User: The target is a PglD N-terminal domain-containing protein from Bacteroidota: MLYGASGHAKVIIDILCCNNYQINGILDDFSEEKYLYEIPIYKPNIYEISNNTEFLITIGDNTIRKNITSQIFNPFFNAIHPKSIISRFSKIGNGTAIMANVVINADVTIGDHCIINSSSIIEHECIIGNYVHISPNACLAGNVSVGEGSHIGIGASIIPNIKIGKWAKIGAGAVIIQDVPDFACVVGNPGKIIKFLNP
The starting design is a 78-residue minibinder: HHPTEEEIIRELSRQDLERDLEMKMKKLEMAMEKLRELLENGDLGDPETQEDIEYVINVIIKTLIEIVEIIIELIALA

The two are predicted to dock like this:
């Protein structure tokens, strides 16, 4: 069962089809559509769904994805693209999506409900918190940590041993050469804090 | 008065933890209600019902641990 009839859901459906998984339906609070790729869309009625039904939240926004998780106590599954390259020495949580051409190296830990987007590279010993979005083509060097809820923008580069706090936003193409505090919005090359974000 | 970077981060952290606590308390309430329904209306001899009860109990325990962790973090910010 998916939650969120979104553009991100289209990518997840494609991944699940690549793995020959069957998708029973999509829950969405706001969609007027009856179908997405021939998969039925329903208004949310989680209480009528079996406790054994597994969920994946198909919403790109980290705050919204976390809020929806609070309404679901069913188990969560991972969507992992068969063309991703994931070290056998890595650990991946539940409810996480890993897109095509992702590289996850040794001793990486990835939390719950993450989006590890297309062609991103997560080097050895990185620690990724829950509800993190690593955007397409982002590159994290070795021993980088990313706090819960943070968003690493498209094509951003992070040098080794950097700590990125919780709910931080790294702008597209930013080059991060120093630690980023919680809630900071950082843009540019080199990265500069331009504001702090409300969670 | 202009708050320092540290003061801004502390206030945002407090707000984030308070929202997280509210969400976890709601999840706990929903899980407790589901457990009550299973105990009152379920066939307790059915293995599927027993698995559902065990699963919901595990959700309750995990959620309680998370709530305690959030409260400890809030106290540390005080």
């Amino acid at each position: 069962m998916l939650y969120g009839a979104s553009g991100h859901a289209k990518v997840i459906i494609d991944i699940l089809c690549c793995n020959n998984y069957q998708i029973n339906g999509i829950l969405d609070d706001f969609s007027e559509e009856k179908y997405l790729y021939e998969i039925p869309i329903y208004k949310p009625n989680i209480y009528e769904i079996s406790n054994n039904t597994e969920f994946l939240i198909t919403i790109g926004d980290n705050t919204i994805r976390k809020n929806i998780t609070s309404q679901i106590f069913n188990p969560f599954f991972n969507a992992i693209h068969p063309k991703s390259i994931i070290s056998r020495f890595s650990k991946i949580g539940n409810g996480t999506a890993i897109m095509a051409n992702v590289v996850i190296n040794a001793d990486v830990t990835i939390g719950d409900h993450c989006i590890i987007n297309s062609s991103s590279i997560i080097e050895h010993e990185c620690i990724i918190g829950n509800y993190v979005h690593i955007s397409p083509n982002a590159c994290l060097a070795g021993n980088v940590s990313v706090g819960e809820g943070s968003h690493i923008g498209i094509g951003a580069s992070i040098i080794p041993n950097i700590k990125i706090g919780k709910w931080a936003k790294i702008g597209a193409g930013a080059v991060i050469i120093q630690d980023v505090p919680d809630f900071a919005c950082v843009v540019g090359n080199p990265g500069k804090i331009i504001k702090f974000l409300n969670p | 008065h202009h708050p320092t970077e540290e003061e801004i981060i502390r206030e945002l952290s407090r707000q984030d933890l308070e929202r997280d606590l509210e969400m976890k308390m709601k999840k706990l309430e929903m899980a407790m209600e589901k457990l009550r329904e299973l105990l009152e209306n379920g066939d307790l001899g059915d293995p599927e019902t027993q698995e559902d009860i065990e699963y919901v109990i595990n959700v309750i325990i995990k959620t309680l641990i998370e709530i305690v962790e959030i409260i400890i973090e809030l106290i540390a910010l005080a």
How does it sit?

Expert: Helix 1 makes most of the contacts. Binder E5, I8, I9 and L12 cover a patch around target P181, F183 and F196, while binder D20 forms a salt bridge with target K66. Farther along, both helices meet target F73. All structures and outcomes here are computed, so experiments might tell a different story.

User: What happens with the binder changes D16N and K27R?

Expert: In helix 1, D16 touches target F183 and P199 near the like-charged E148, and K27 rests on target S70 and F73. The variant comes out ahead in the prediction and becomes the current lead. N16 keeps the F183 contact, and R27 adds hydrogen bonds to the backbone of target S70 and I72. Both these bonds and reduced charge repulsion may help.

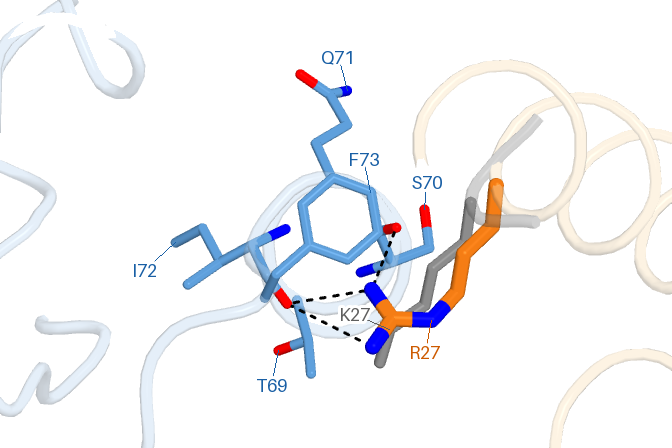
K27R beside target S70, I72 and F73, with the old side chain gray, the new one orange and target residues blue. These views use one predicted model apiece and draw its polar contacts as dashes; the text follows the consensus of the predictions, so the two can differ.

User: And R27K alone?

Expert: R27 has those backbone bonds and lies against target S70 and F73. Predicted affinity decreases, so arginine stays. Lysine retains only the F73 contact, suggesting that arginine's broad guanidinium group is better at bridging the backbone carbonyls.

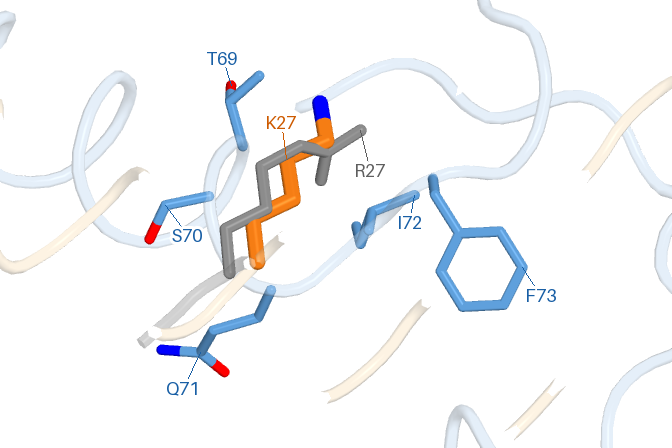
R27K beside target S70, I72 and F73.

User: What about N16Y, R27N, M30R and Y55I?

Expert: N16 touches target F183, R27 holds the target backbone, and M30 meets target Q71 and F73. From helix 2, Y55 leans on F73 and bonds to its backbone. This variant is less likely to bind, by the model. Y16 gains hydrogen bonds to target K66, E148 and W167, but N27 loses the backbone bonds, and R30 and I55 only graze the surface. Losses around F73 probably outweigh any gain.

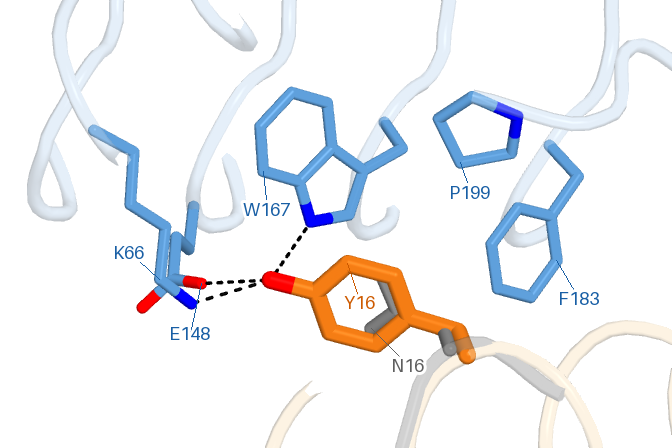
N16Y among target K66, E148, W167 and F183.

User: How do E5L and V59W fare?

Expert: E5, early in helix 1, rests on target F196, and V59 in helix 2 on target F73. The pair comes out far behind in the prediction, with no reliable placement on the target. Tryptophan might crowd F73, but the two effects cannot be separated.

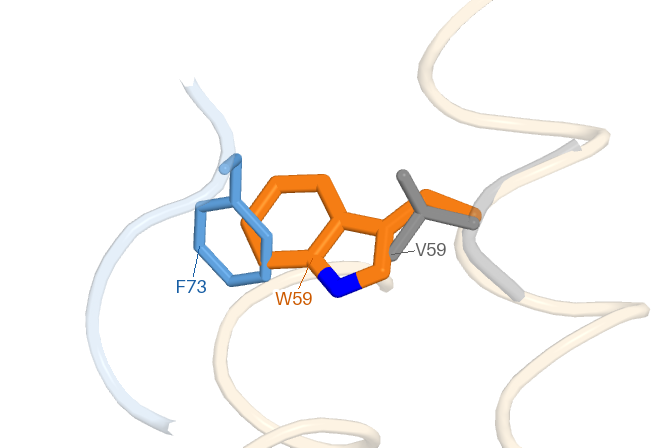
V59W near target F73, overlaid on the earlier design's pose.

User: And E5F with L12I?

Expert: E5 contacts target F196, while L12 in the same helix sits among target F183, L197 and N198. These changes are predicted to diminish binding greatly, and the model finds no convincing pose. Isoleucine branches closer to the backbone and may fit leucine's site poorly, though either change could be responsible.

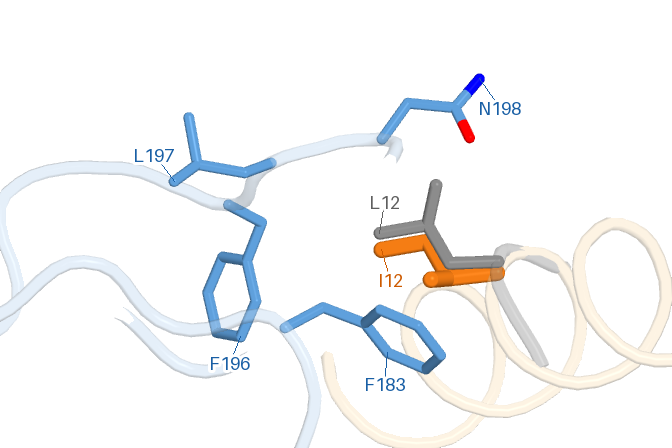
L12I among target F183, F196, L197 and N198, overlaid on the earlier design's pose.

User: What does S13Y do?

Expert: S13 in helix 1 hardly reaches target D182 and F183. Predicted affinity decreases, and serine is kept. Tyrosine does settle against F183, so the contacts leave this loss unexplained.

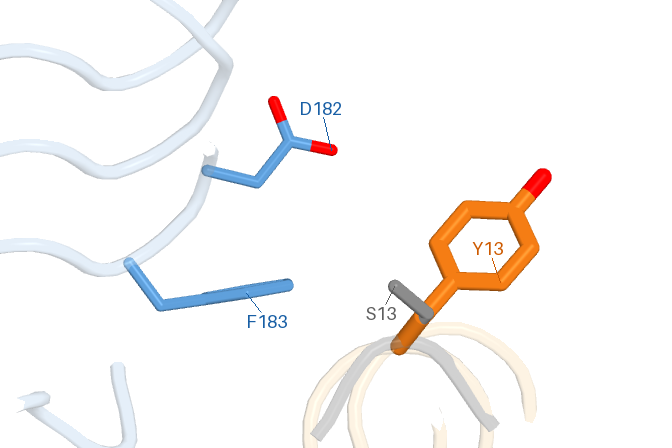
S13Y beside target D182 and F183.

User: What about E5I and K34S?

Expert: E5 lies against target F196, and K34, far along helix 1, hydrogen-bonds to target N51. By the model, this variant is much less likely to bind, and its placement is uncertain. Serine may be too short to reach N51, although that change is not tested alone.

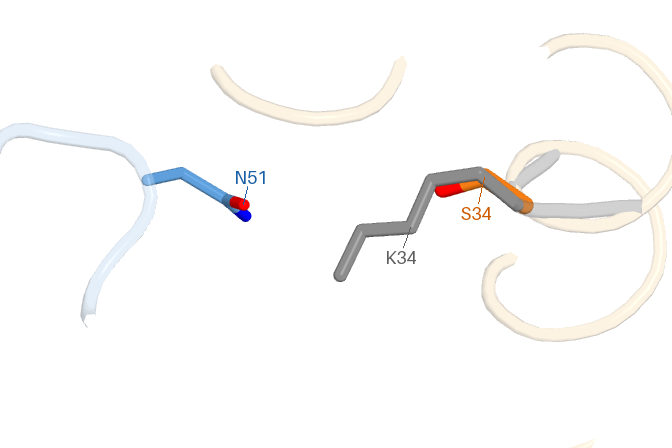
K34S near target N51, overlaid on the earlier design's pose.

User: And E5P by itself?

Expert: E5's partner is again target F196. Predicted affinity is about the same, and the current lead stands. Proline also touches F196, which suggests that this contact does not need glutamate's charge.

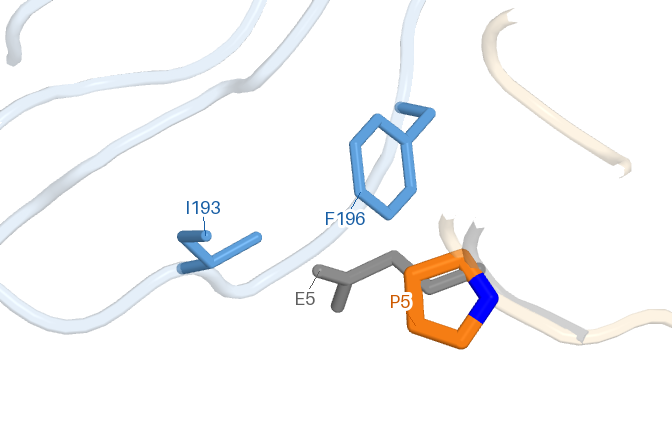
E5P beside target I193 and F196.

User: How does V56M do?

Expert: V56 in helix 2 has no consistent contact with the target. The change is predicted to boost binding and joins the current lead. M56 reaches target F73, probably because its longer, flexible side chain spans a gap that valine cannot.

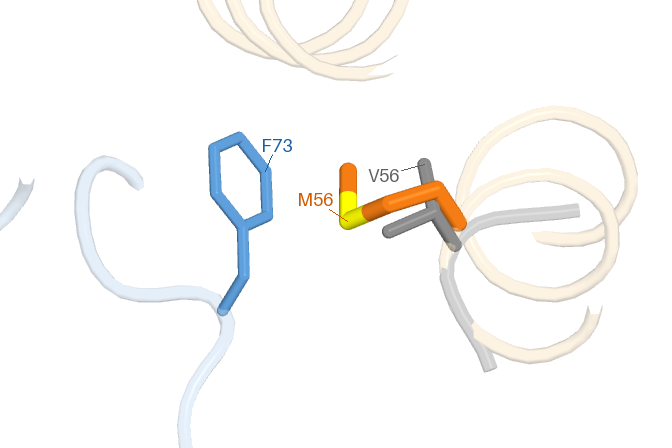
V56M beside target F73.

User: What happens with E5F, A31S, K34S and D52T?

Expert: In helix 1, E5 touches target F196 and A31 touches target F73. K34 and helix 2's D52 both hydrogen-bond to target N51. Predicted affinity decreases sharply, leaving no trustworthy pose. Replacing both partners of N51 while putting a hydroxyl beside F73 could be costly, but no single change can be blamed.

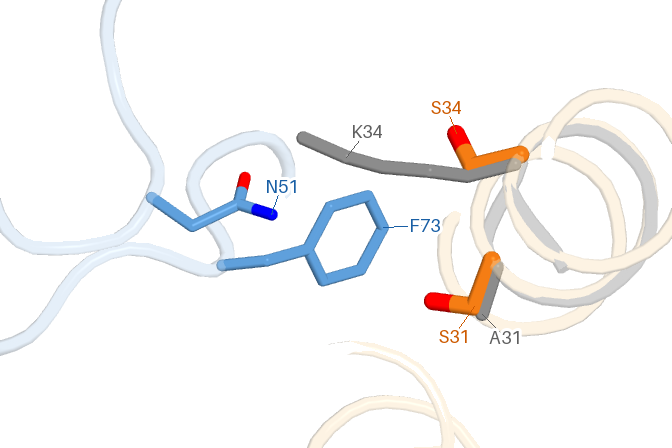
K34S and A31S near target N51 and F73, overlaid on the earlier design's pose.

User: And I75A?

Expert: I75, late in helix 2, makes no lasting target contact. The variant comes out roughly level in the prediction and is not kept. Alanine makes none either, as expected for a position outside the interface.

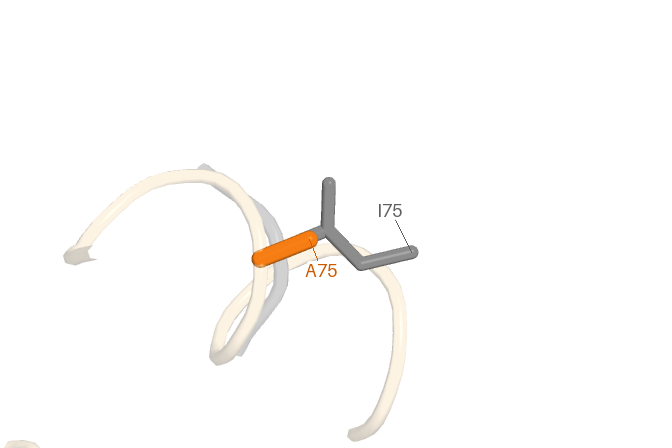
I75A, with no target residue close enough to draw.

User: What about E5S with D20E?

Expert: E5 meets target F196, and D20, midway along helix 1, pairs with target K66 near the negative E148. Predicted binding is essentially unchanged, so the current lead stays. S5 still touches F196, and E20 keeps both the salt bridge and the unfavorable neighbor. Some contacts shift from target P199 to N198, but the largely conserved chemistry probably explains the tie.

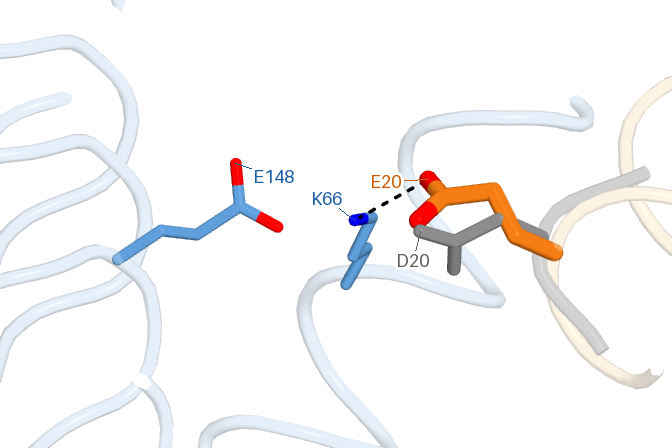
D20E beside target K66 and E148.

User: How do D20T and R27S fare?

Expert: D20 supplies that salt bridge, and R27 bonds to the backbone of target S70 and I72 while touching F73. This variant comes out behind in the prediction. T20 only brushes target K66, and S27 keeps just the S70 backbone bond. Lost charge pairing, shorter reach or both are plausible causes.

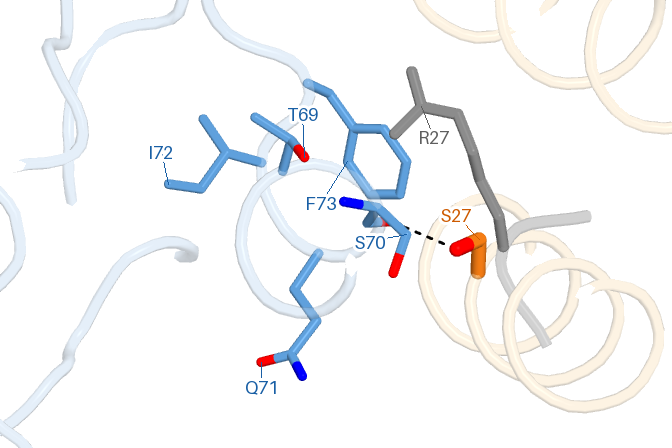
R27S beside target S70, I72 and F73.

User: And E5I, Q15E, N16Y and Y55M together?

Expert: In helix 1, E5 rests on target F196, Q15 skims target P199, and N16 touches target F183 and P199. Y55 contacts target F73 and bonds to its backbone. Predicted affinity increases, and all four changes enter the current lead.

I5 stays on F196, E15 hydrogen-bonds to target N198, and M55 trades F73 for target N51. Y16 lies against target W167 and F183 and hydrogen-bonds to K66, E148 and W167, while binder D20 is no longer close to E148. Tyrosine's ring and hydroxyl seem suited to this partly aromatic, partly charged site, though its contribution is not isolated. E5I and N16Y both appear in earlier losing variants, so a group's result need not apply to each member.

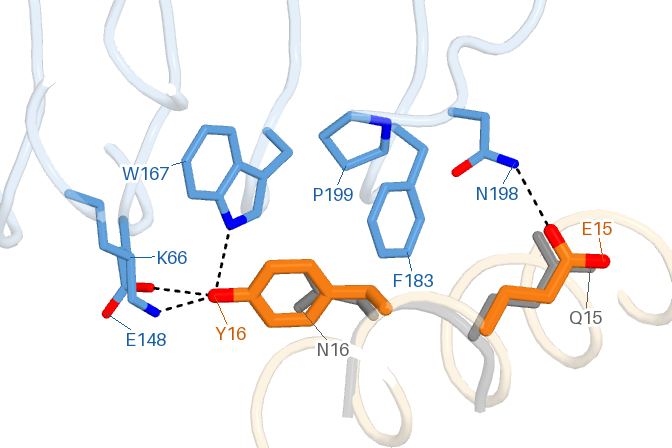
N16Y and Q15E among target K66, E148, W167, F183 and N198.

User: What about I9M, R19I, M23T and M55L?

Expert: Along helix 1, I9 touches target P181 and F196, R19 bonds to target N198 and the P199 backbone, and M23 lies across target K66, N67 and S70. M55 meets target N51. The combination is predicted to diminish binding substantially. M9 keeps its partners, but I19 touches P199 without hydrogen bonds, and T23 and L55 scarcely reach the target. Binder E15 also loses its N198 bond, and binder L12 its contact with target L197. The interface probably weakens in several places at once.

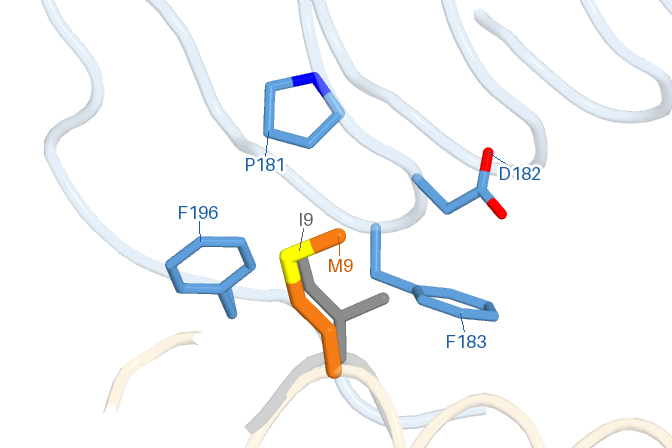
I9M beside target P181, F183 and F196.

User: Which design is best overall?

Expert: The one carrying E5I, Q15E, D16Y, K27R, Y55M and V56M. It comes out far ahead of the start in the prediction, with a confidently modelled interface.
Its sequence is: HHPTIEEIIRELSREYLERDLEMKMKRLEMAMEKLRELLENGDLGDPETQEDIEMMINVIIKTLIEIVEIIIELIALA

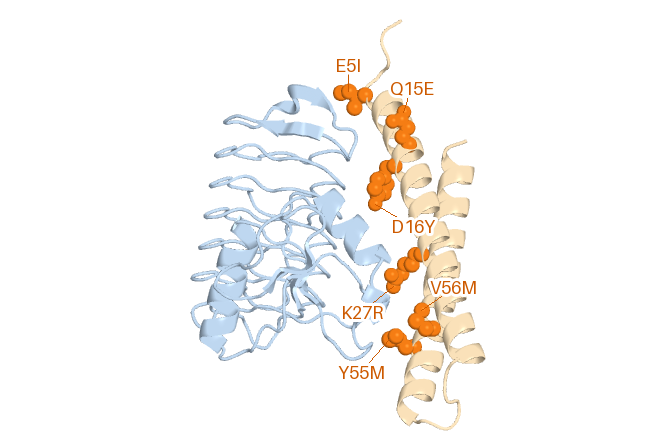
The whole final complex, with the target pale blue, the binder pale orange and side chains that differ from the start as orange spheres.

User: What does this target want from a binder?

Expert: The predictions favor covering two nonpolar patches. Binder I8, I9 and L12 cover the one around target F183 and F196, while position 5 at its edge accepts varied side chains. Binder M30, A31, M56 and V59 surround target F73.

They also favor polar groups with enough reach: binder R27 for the target backbone at S70 and I72, Y16 for the site around target E148 and W167, an acid at 20 for target K66, E15 and R19 for the target's tail, and K34 and D52 for target N51. Single changes support R27 and M56, whereas the others rest on contacts and combined changes.

By the model, it is best to avoid lysine at binder position 27 and tyrosine at 13. Combined changes also argue, less firmly, against shortening binder residues 19, 23, 27 or 34, placing isoleucine at 12, or putting tryptophan at 59.